Biochemist: The target is a DUF523 domain-containing protein from unclassified Theionarchaea, with this sequence: MNKYVLICHCLLDPLTRTRGTKRISRDIIGVLIENDISLIQLPCPELMYGFSRPPRDKEDYDTPEYRDYCRYLAEDVVTTLRKYHDFTAVGLVSIGGSPSCGAQRTHKKGRHAAEPGVFIEELQYILQEEGISLNIMDNDLLENSAALTHFLSYSEDESSYE

The starting design is a 71-residue minibinder: SIFSLAYEVRRRVRRRLRREMDERRRRGDGDLRELFDAFDAFQRRLRELVFRAFVFGDKEGFYAFAEEVLQ

In silico complex, binder last:
Amino acid sequence: MNKYVLICHCLLDPLTRTRGTKRISRDIIGVLIENDISLIQLPCPELMYGFSRPPRDKEDYDTPEYRDYCRYLAEDVVTTLRKYHDFTAVGLVSIGGSPSCGAQRTHKKGRHAAEPGVFIEELQYILQEEGISLNIMDNDLLENSAALTHFLSYSEDESSYE
Amino acid sequence: SIFSLAYEVRRRVRRRLRREMDERRRRGDGDLRELFDAFDAFQRRLRELVFRAFVFGDKEGFYAFAEEVLQ
């Protein structure tokens, strides 16, 4: 086993999702296991921060303190990439439509928006600062077989850090 | 905020770890286990101090630790 995928918390433990949230597809998990790819679960920024009754839209989460917390948690991604420098980071599977964990799509002003959630924005900032390339793809986009094939074959030949 | 400072503390130590790993590789020393164990211990301590500061408002230990690391 020489490859790994970082995976957002709620894909492996959907019991952490806000009550009433749409069920998410977990088919990617089976594909990753079948391809002998290690799964590394990320912390859930919303659960750990402790919102009493979680807001539903990106703007409800977008406060300076929550962004600082998200950036603090996103350091775990960088730490993992550096610790696992001898292995291949295939990518990160995010959660399409999530106000915190969406990559290509978030939920904003009662609708989907073609932008990242707060946690993914802070992660992308750190990755750019560290010069790290990481392919981050929303889970629902990976239901398309061509997208999944590309994701599984996508790899940076270089170390994840300088 | 405590999270902004915690981010900088971890980033500083992680970069120190990267430099030490690179130096050991240049010397031909392939046993990096001690460095990873030290970093794991550092991370546990940082998480504990952040948790106490954020959840209980007990910030003194965290600020002292952060100052020591960032000096």
């Amino acid at each position: 086993m020489n490859k790994y995928v970082l995976i957002c918390h709620c894909l492996l433990d959907p019991l952490t999702r806000t009550r009433g949230t749409k069920r998410i597809s977990r088919d990617i998990i089976g594909v990753l296991i079948e391809n002998d790819i290690s799964l590394i679960q990320l912390p859930c920024p919303e659960l750990m921060y402790g919102f009493s009754r979680p807001p539903r839209d990106k703007e409800d989460y977008d406060t300076p303190e929550y962004r600082d917390y998200c950036r603090y948690l996103a350091e775990d991604v960088v730490t993992t990439l550096r610790k696992y420098h001898d292995f291949t980071a295939v990518g990160l599977v995010s959660i399409g439509g999530s106000p915190s964990c969406g990559a290509q799509r978030t939920h904003k002003k009662g609708r989907h928006a073609a932008e990242p959630g707060v946690f993914i924005e802070e992660l992308q900032y750190i990755l750019q600062e560290e010069g790290i390339s990481l392919n981050i793809m929303d889970n629902d986009l990976l239901e398309n077989s061509a997208a999944l094939t590309h994701f599984l074959s996508y790899s940076e030949d270089e170390s994840s850090y300088e | 905020s405590i999270f902004s400072l915690a981010y900088e503390v971890r980033r500083r130590v992680r970069r120190r770890l990267r430099r030490e790993m690179d130096e050991r590789r240049r010397r031909g020393d392939g046993d990096l286990r001690e460095l990873f164990d030290a970093f794991d211990a550092f991370q546990r301590r940082l998480r504990e101090l952040v948790f106490r500061a954020f959840v209980f408002g007990d910030k003194e230990g965290f600020y002292a630790f952060a100052e020591e690391v960032l000096q």

What is the site like?

Structural biologist: It is mostly helical. The target offers the acidic Asp68, Glu75, Asp76, Glu129 and Glu130, the basic Arg71, Arg82 and Lys83, and nonpolar surface from Met48, Tyr49, Tyr72, Val78 and Ile126. All the structures and outcomes here are computed predictions, plausible but untested by experiment. Each trial is compared with the best design so far, which I call the parent sequence.

Biochemist: What comes of Ser4 to Glu with Tyr7 to Lys, both in the binder's first helix?

Structural biologist: The pair is predicted to diminish binding, so the parent sequence stands. Neither design can be placed reliably on the target, which leaves no contacts to explain the difference.

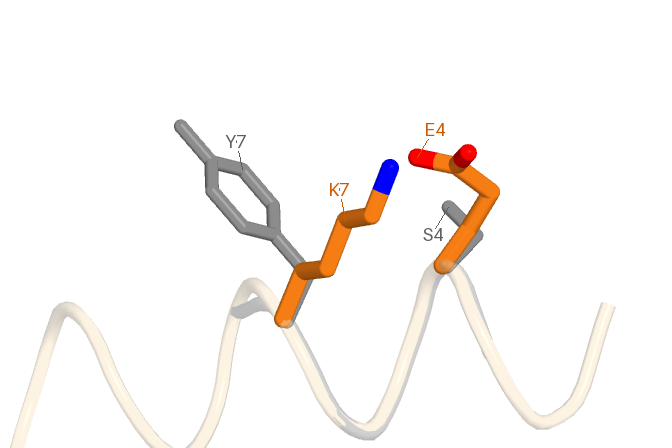
Ser4 to Glu and Tyr7 to Lys, with the old binder laid onto the new pose; old side chains are gray, new ones orange and target residues blue, though none is near enough to draw here. Dashes in these pictures mark polar contacts in a single prediction; the text follows the consensus of the predictions, so the two can differ.

Biochemist: And Arg11 to Asn in the first helix, with Phe36 to Glu in the second?

Structural biologist: These are also predicted to diminish binding, and both are dropped. They remove a positive charge and make an aromatic position acidic, but the binder's placement is still too uncertain to say why that matters.

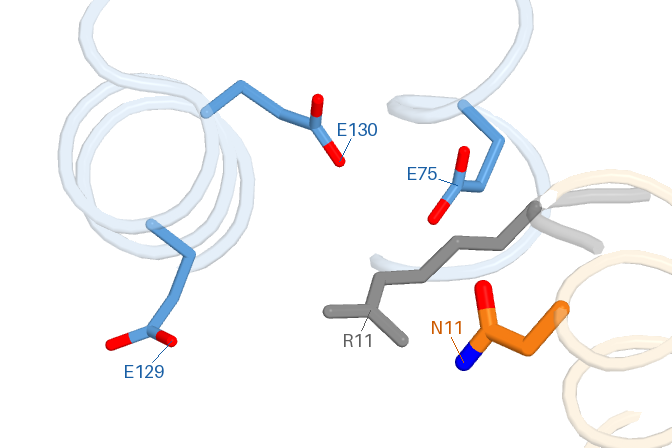
Arg11 to Asn, with target Glu75, Glu129 and Glu130.

Biochemist: What about Ser4 to Ala alone?

Structural biologist: That edit is predicted to boost binding, and it enters the parent sequence. The binder now takes a defined position, with its Ala4 against target Asp68. Alanine favors a helix more than serine does, so it may steady this end of the binder while fitting a tight space.

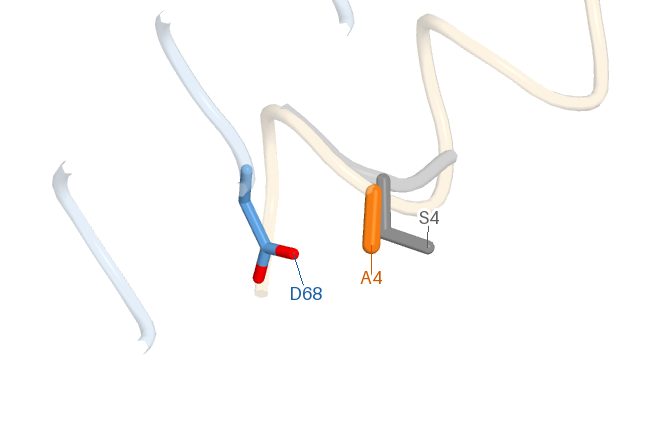
Ser4 to Ala, with target Asp68.

Biochemist: Further along that helix, how does Arg18 to Glu fare?

Structural biologist: It is predicted to boost binding and is kept. Binder Arg18 forms a salt bridge with target Glu130 and touches target Glu162, but it also lies against the target's positive Arg82. Glu18 turns that repulsion into a salt bridge, which apparently outweighs having Glu130 as a like-charged neighbor. Elsewhere, binder Tyr7 gains contact with target Tyr72, while binder Phe36 leaves target His85.

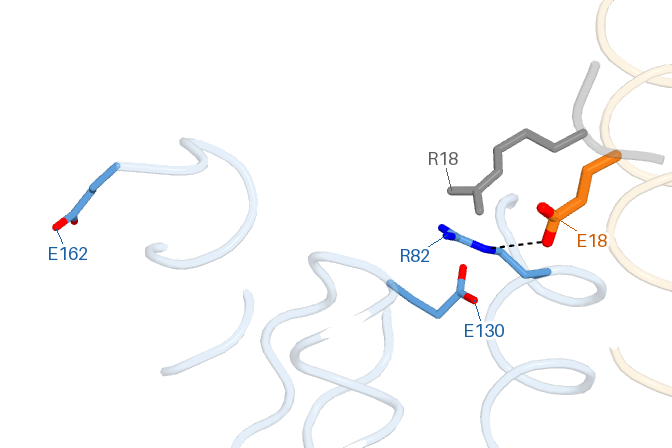
Arg18 to Glu, with target Arg82, Glu130 and Glu162.

Biochemist: The next trial pairs Tyr7 to Phe with Glu67 to Arg, in the third helix.

Structural biologist: Together they are predicted to boost binding, and both carry forward. Without the hydroxyl, the binder's ring still rests against target Arg71, Tyr72, Glu75 and Ile126, and binder Arg11 gains salt bridges to target Glu75 and Glu130. Binder position 67 makes no lasting contact either way, although a more positive binder may suit this acidic site. The credit can't be assigned to either edit alone.

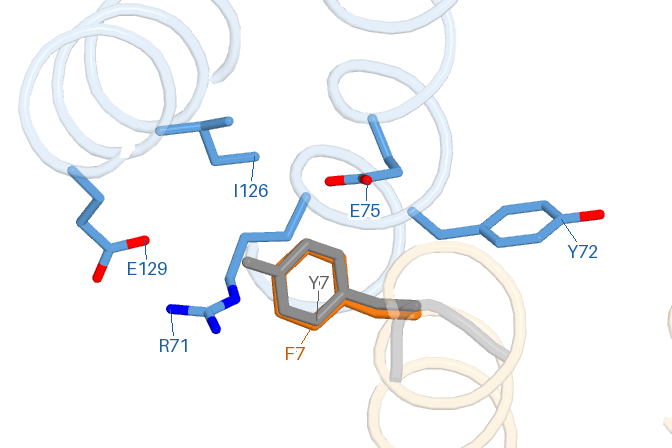
Tyr7 to Phe, with target Arg71, Tyr72, Glu75, Ile126 and Glu129.

Biochemist: What happens with Arg15 to His and Arg25 to His, in the first helix?

Structural biologist: Binding is predicted to diminish, so both arginines stay. Binder position 15 trades its salt bridge with target Glu130 for a hydrogen bond, and position 25 loses its hydrogen bond and packing with target His85. Histidine, shorter and mostly neutral, probably can't match arginine's reach or charge.

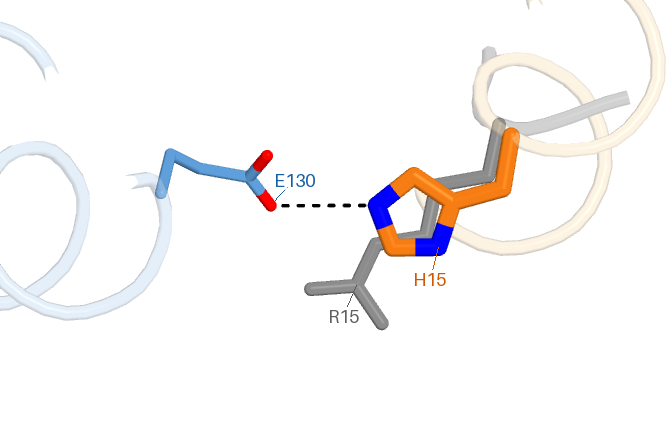
Arg15 to His, with target Glu130.

Biochemist: And Phe7 to Ile with Glu18 to Tyr?

Structural biologist: They are predicted to diminish binding sharply, and neither is kept. Binder Ile7 still meets target Arg71, Tyr72 and Glu75 but misses Ile126, while binder Tyr18 offers target Arg82 a hydrogen bond in place of the salt bridge. Binder Phe3 moves from target Tyr49 to Tyr72, binder Arg11 loses target Glu130, and binder Arg14 loses target Val78. Giving up the flat ring, the charge pair or both seems to unsettle the whole helix's fit.

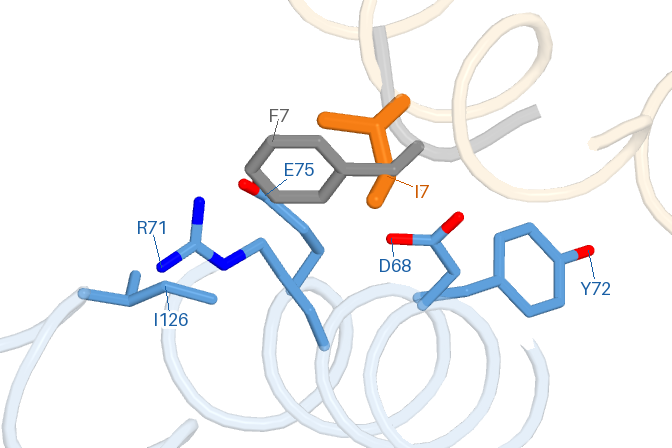
Phe7 to Ile, with target Asp68, Arg71, Tyr72, Glu75 and Ile126.

Biochemist: What does Ala4 to Asn do?

Structural biologist: This single edit is predicted to diminish binding greatly, so alanine remains. Binder Asn4 still touches target Asp68, but binder Arg11 and Leu46 lose their packing against target Glu75 and Tyr72, respectively. My inference is that a larger, polar side chain that is less suited to a helix disturbs how the binder sits.

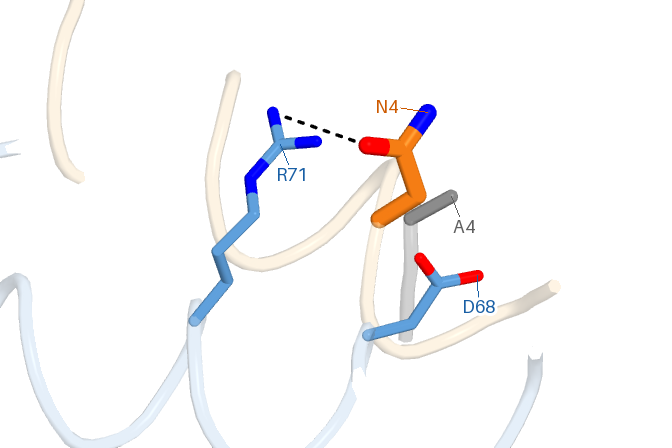
Ala4 to Asn, with target Asp68 and Arg71.

Biochemist: How about Glu8 to Arg and Arg10 to Ala, in the same helix?

Structural biologist: A boost in binding is predicted, and both join the parent sequence. Binder Arg10 has hydrogen bonds to target Tyr72 and a salt bridge to target Asp76. Ala10 gives these up and simply nestles against target Tyr72 and Glu75. Binder position 8 has no stable contact before or after, and binder Met21 gains one with target His85. The contacts don't readily explain the gain. A small residue may let the helix settle better, but the charge reversal at position 8 could also contribute.

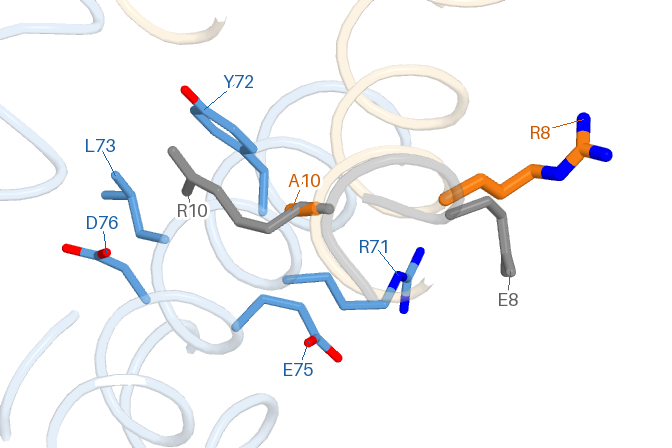
Arg10 to Ala and Glu8 to Arg, with target Arg71, Tyr72, Leu73, Glu75 and Asp76.

Biochemist: What of Arg26 to Gly, at the far end of the first helix?

Structural biologist: Predicted binding is essentially unchanged, and the edit isn't adopted. Neither residue engages the target consistently, which probably explains the indifference.

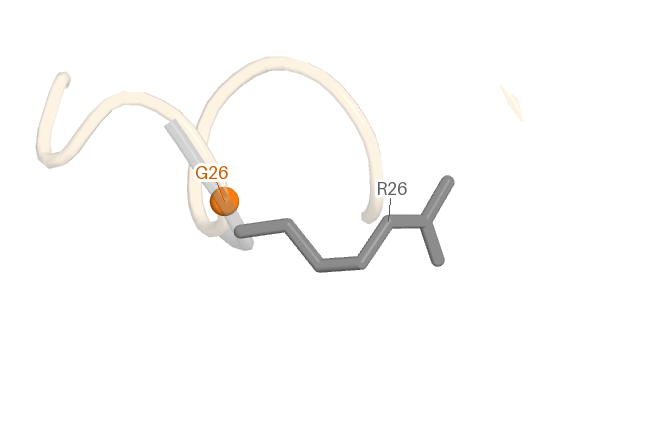
Arg26 to Gly, with no target residue near enough to draw.

Biochemist: And Arg11 to His with Phe39 to Thr?

Structural biologist: That combination is predicted to diminish binding severely and is discarded. In the parent sequence, binder Arg11 bridges target Glu75 and Glu129, and binder Phe39, on the second helix, leans on target Thr79. The variant has no reliable placement at all. Losing either the charge or the nonpolar bulk could be responsible.

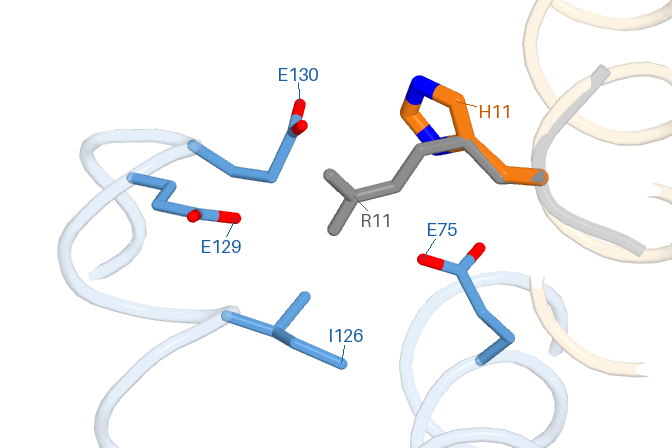
Arg11 to His, with the variant laid onto the earlier design's pose beside target Glu75, Ile126, Glu129 and Glu130.

Biochemist: What follows from Ala4 to Tyr with Glu18 to Leu?

Structural biologist: Again binding is predicted to diminish greatly, and the parent sequence holds. The binder's position becomes uncertain. Its Ala4 only grazes target Asp68, yet tyrosine may be too large there, and its Leu18 cannot form a salt bridge with target Arg82.

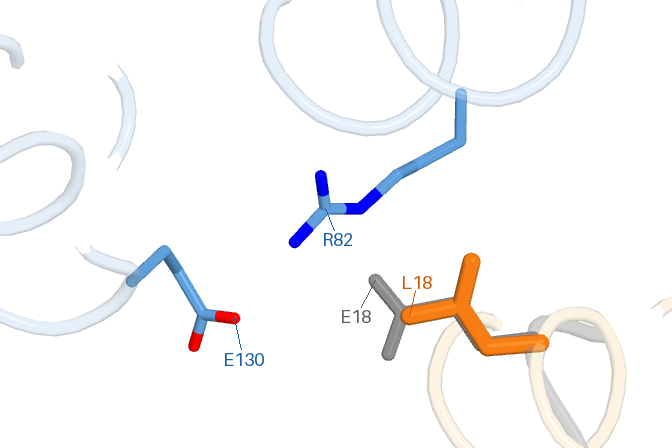
Glu18 to Leu, with the variant laid onto the earlier design's pose beside target Arg82 and Glu130.

Biochemist: In the second helix, what about Arg44 to Ala and Arg47 to Lys?

Structural biologist: They are predicted to leave binding about the same, so neither carries forward. Binder position 44 has no regular partner on the target, and Lys47 preserves the salt bridge to target Asp76, suggesting that either positive residue serves. Binder Phe39 also picks up target Lys83, without evident benefit.

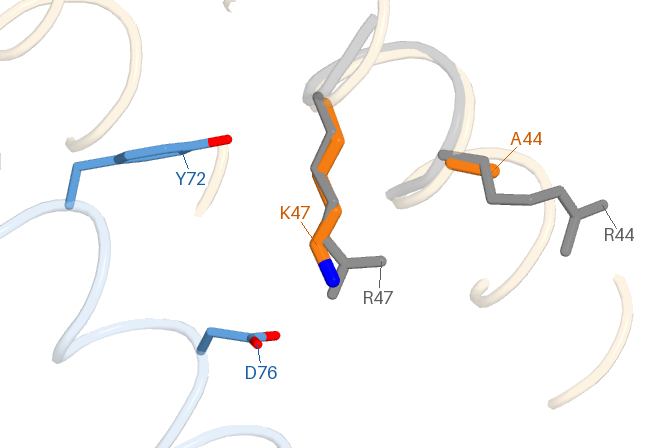
Arg47 to Lys and Arg44 to Ala, with target Tyr72 and Asp76.

Biochemist: And Met21 to Leu in the first helix, with Leu46 to Asp in the second?

Structural biologist: Little change in binding is predicted, and the parent sequence stays. Binder Met21 rests on target His85, whereas Leu21 only brushes it and target Arg82. Binder Asp46 keeps leucine's contact with target Tyr72 and adds a hydrogen bond to it. Both edits may be tolerated, or their effects may cancel.

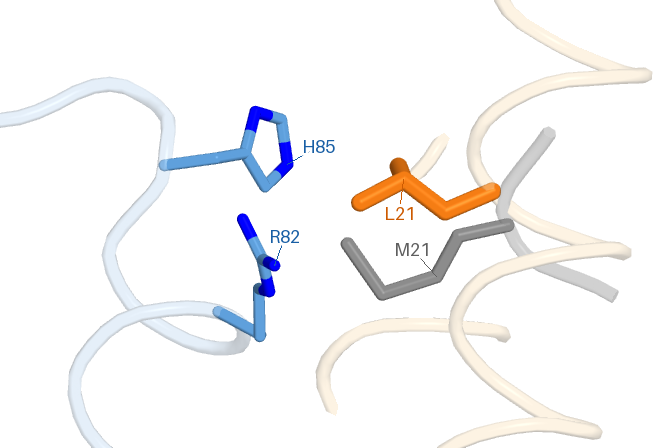
Met21 to Leu, with target Arg82 and His85.

Biochemist: What about Phe7 to Leu together with Leu46 to Phe?

Structural biologist: The swap is predicted to diminish binding steeply and is rejected. Both original residues touch target Tyr72. The variant sits differently, with binder Leu7 just reaching target Ser52 and binder Phe46 finding no stable partner. The composition is identical, so the fit around Tyr72 seems to depend on where each shape is placed.

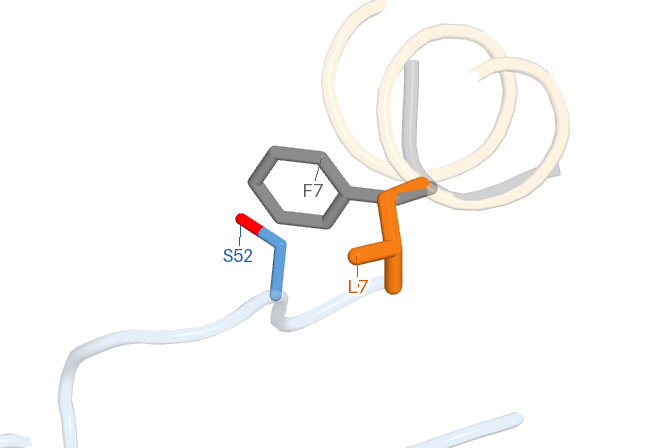
Phe7 to Leu, with the old binder laid onto the new pose beside target Ser52.

Biochemist: And Leu17 to Tyr with Phe36 to Asp?

Structural biologist: These are predicted to diminish binding by a wide margin, and neither is retained. In the parent sequence, binder Leu17 skims target Thr79 and Lys83, and binder Phe36 lies against that lysine. After the edits the binder shifts, its Tyr17 grazing target Ser52 and Arg53 and its Asp36 pairing with that arginine. Binder Ala10, Arg11 and Met21 lose their packing against target Tyr72, Glu75 and His85, respectively. The new salt bridge apparently can't repay those losses.

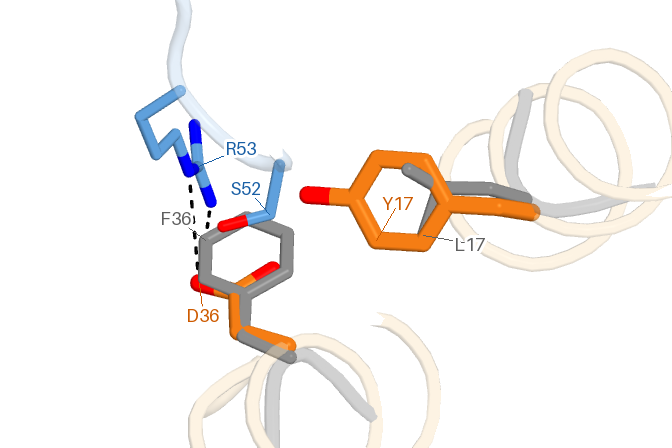
Phe36 to Asp and Leu17 to Tyr, with the old binder laid onto the new pose beside target Ser52 and Arg53.

Biochemist: Which design comes out best overall?

Structural biologist: The one carrying Ser4 to Ala, Tyr7 to Phe, Glu8 to Arg, Arg10 to Ala, Arg18 to Glu and Glu67 to Arg. It is predicted to bind far better than the start, with a confidently modelled interface. Its sequence is: SIFALAFRVARRVRRRLEREMDERRRRGDGDLRELFDAFDAFQRRLRELVFRAFVFGDKEGFYAFAREVLQ

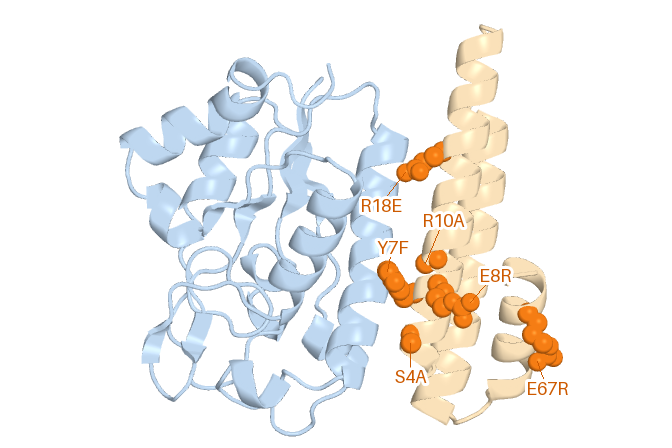
The whole final complex, with the target pale blue, the binder pale orange and side chains that differ from the start as orange spheres.

Biochemist: So what does this target want from a binder?

Structural biologist: The predictions favor two helices fitted around target Tyr72, which meets binder Ala6, Phe7, Ala10, Leu46 and Val50. On one side, binder Phe3, Phe51 and Phe54 cover the target's Met48 and Tyr49. On the other, binder Phe39, Phe36 and Met21 meet target Thr79, Lys83 and His85. Alanine is favored at binder position 4, on the strength of single edits. The case for phenylalanine at 7 and alanine at 10 rests on paired edits.

They also favor charges matched locally. Binder Arg11, Arg14 and Arg15 reach the target's cluster of Glu75, Glu129 and Glu130, binder Glu18 and Asp40 pair with target Arg82 and Lys83, and arginine or lysine at binder position 47 suits target Asp76.

In the binder, the predictions argue against larger residues at position 4 and arginine at 18. Less certainly, since those edits come in pairs, they argue against losing the rings at 7, 36 and 39, replacing the arginines at 11, 15 and 25 with shorter side chains, or neutralizing Glu18.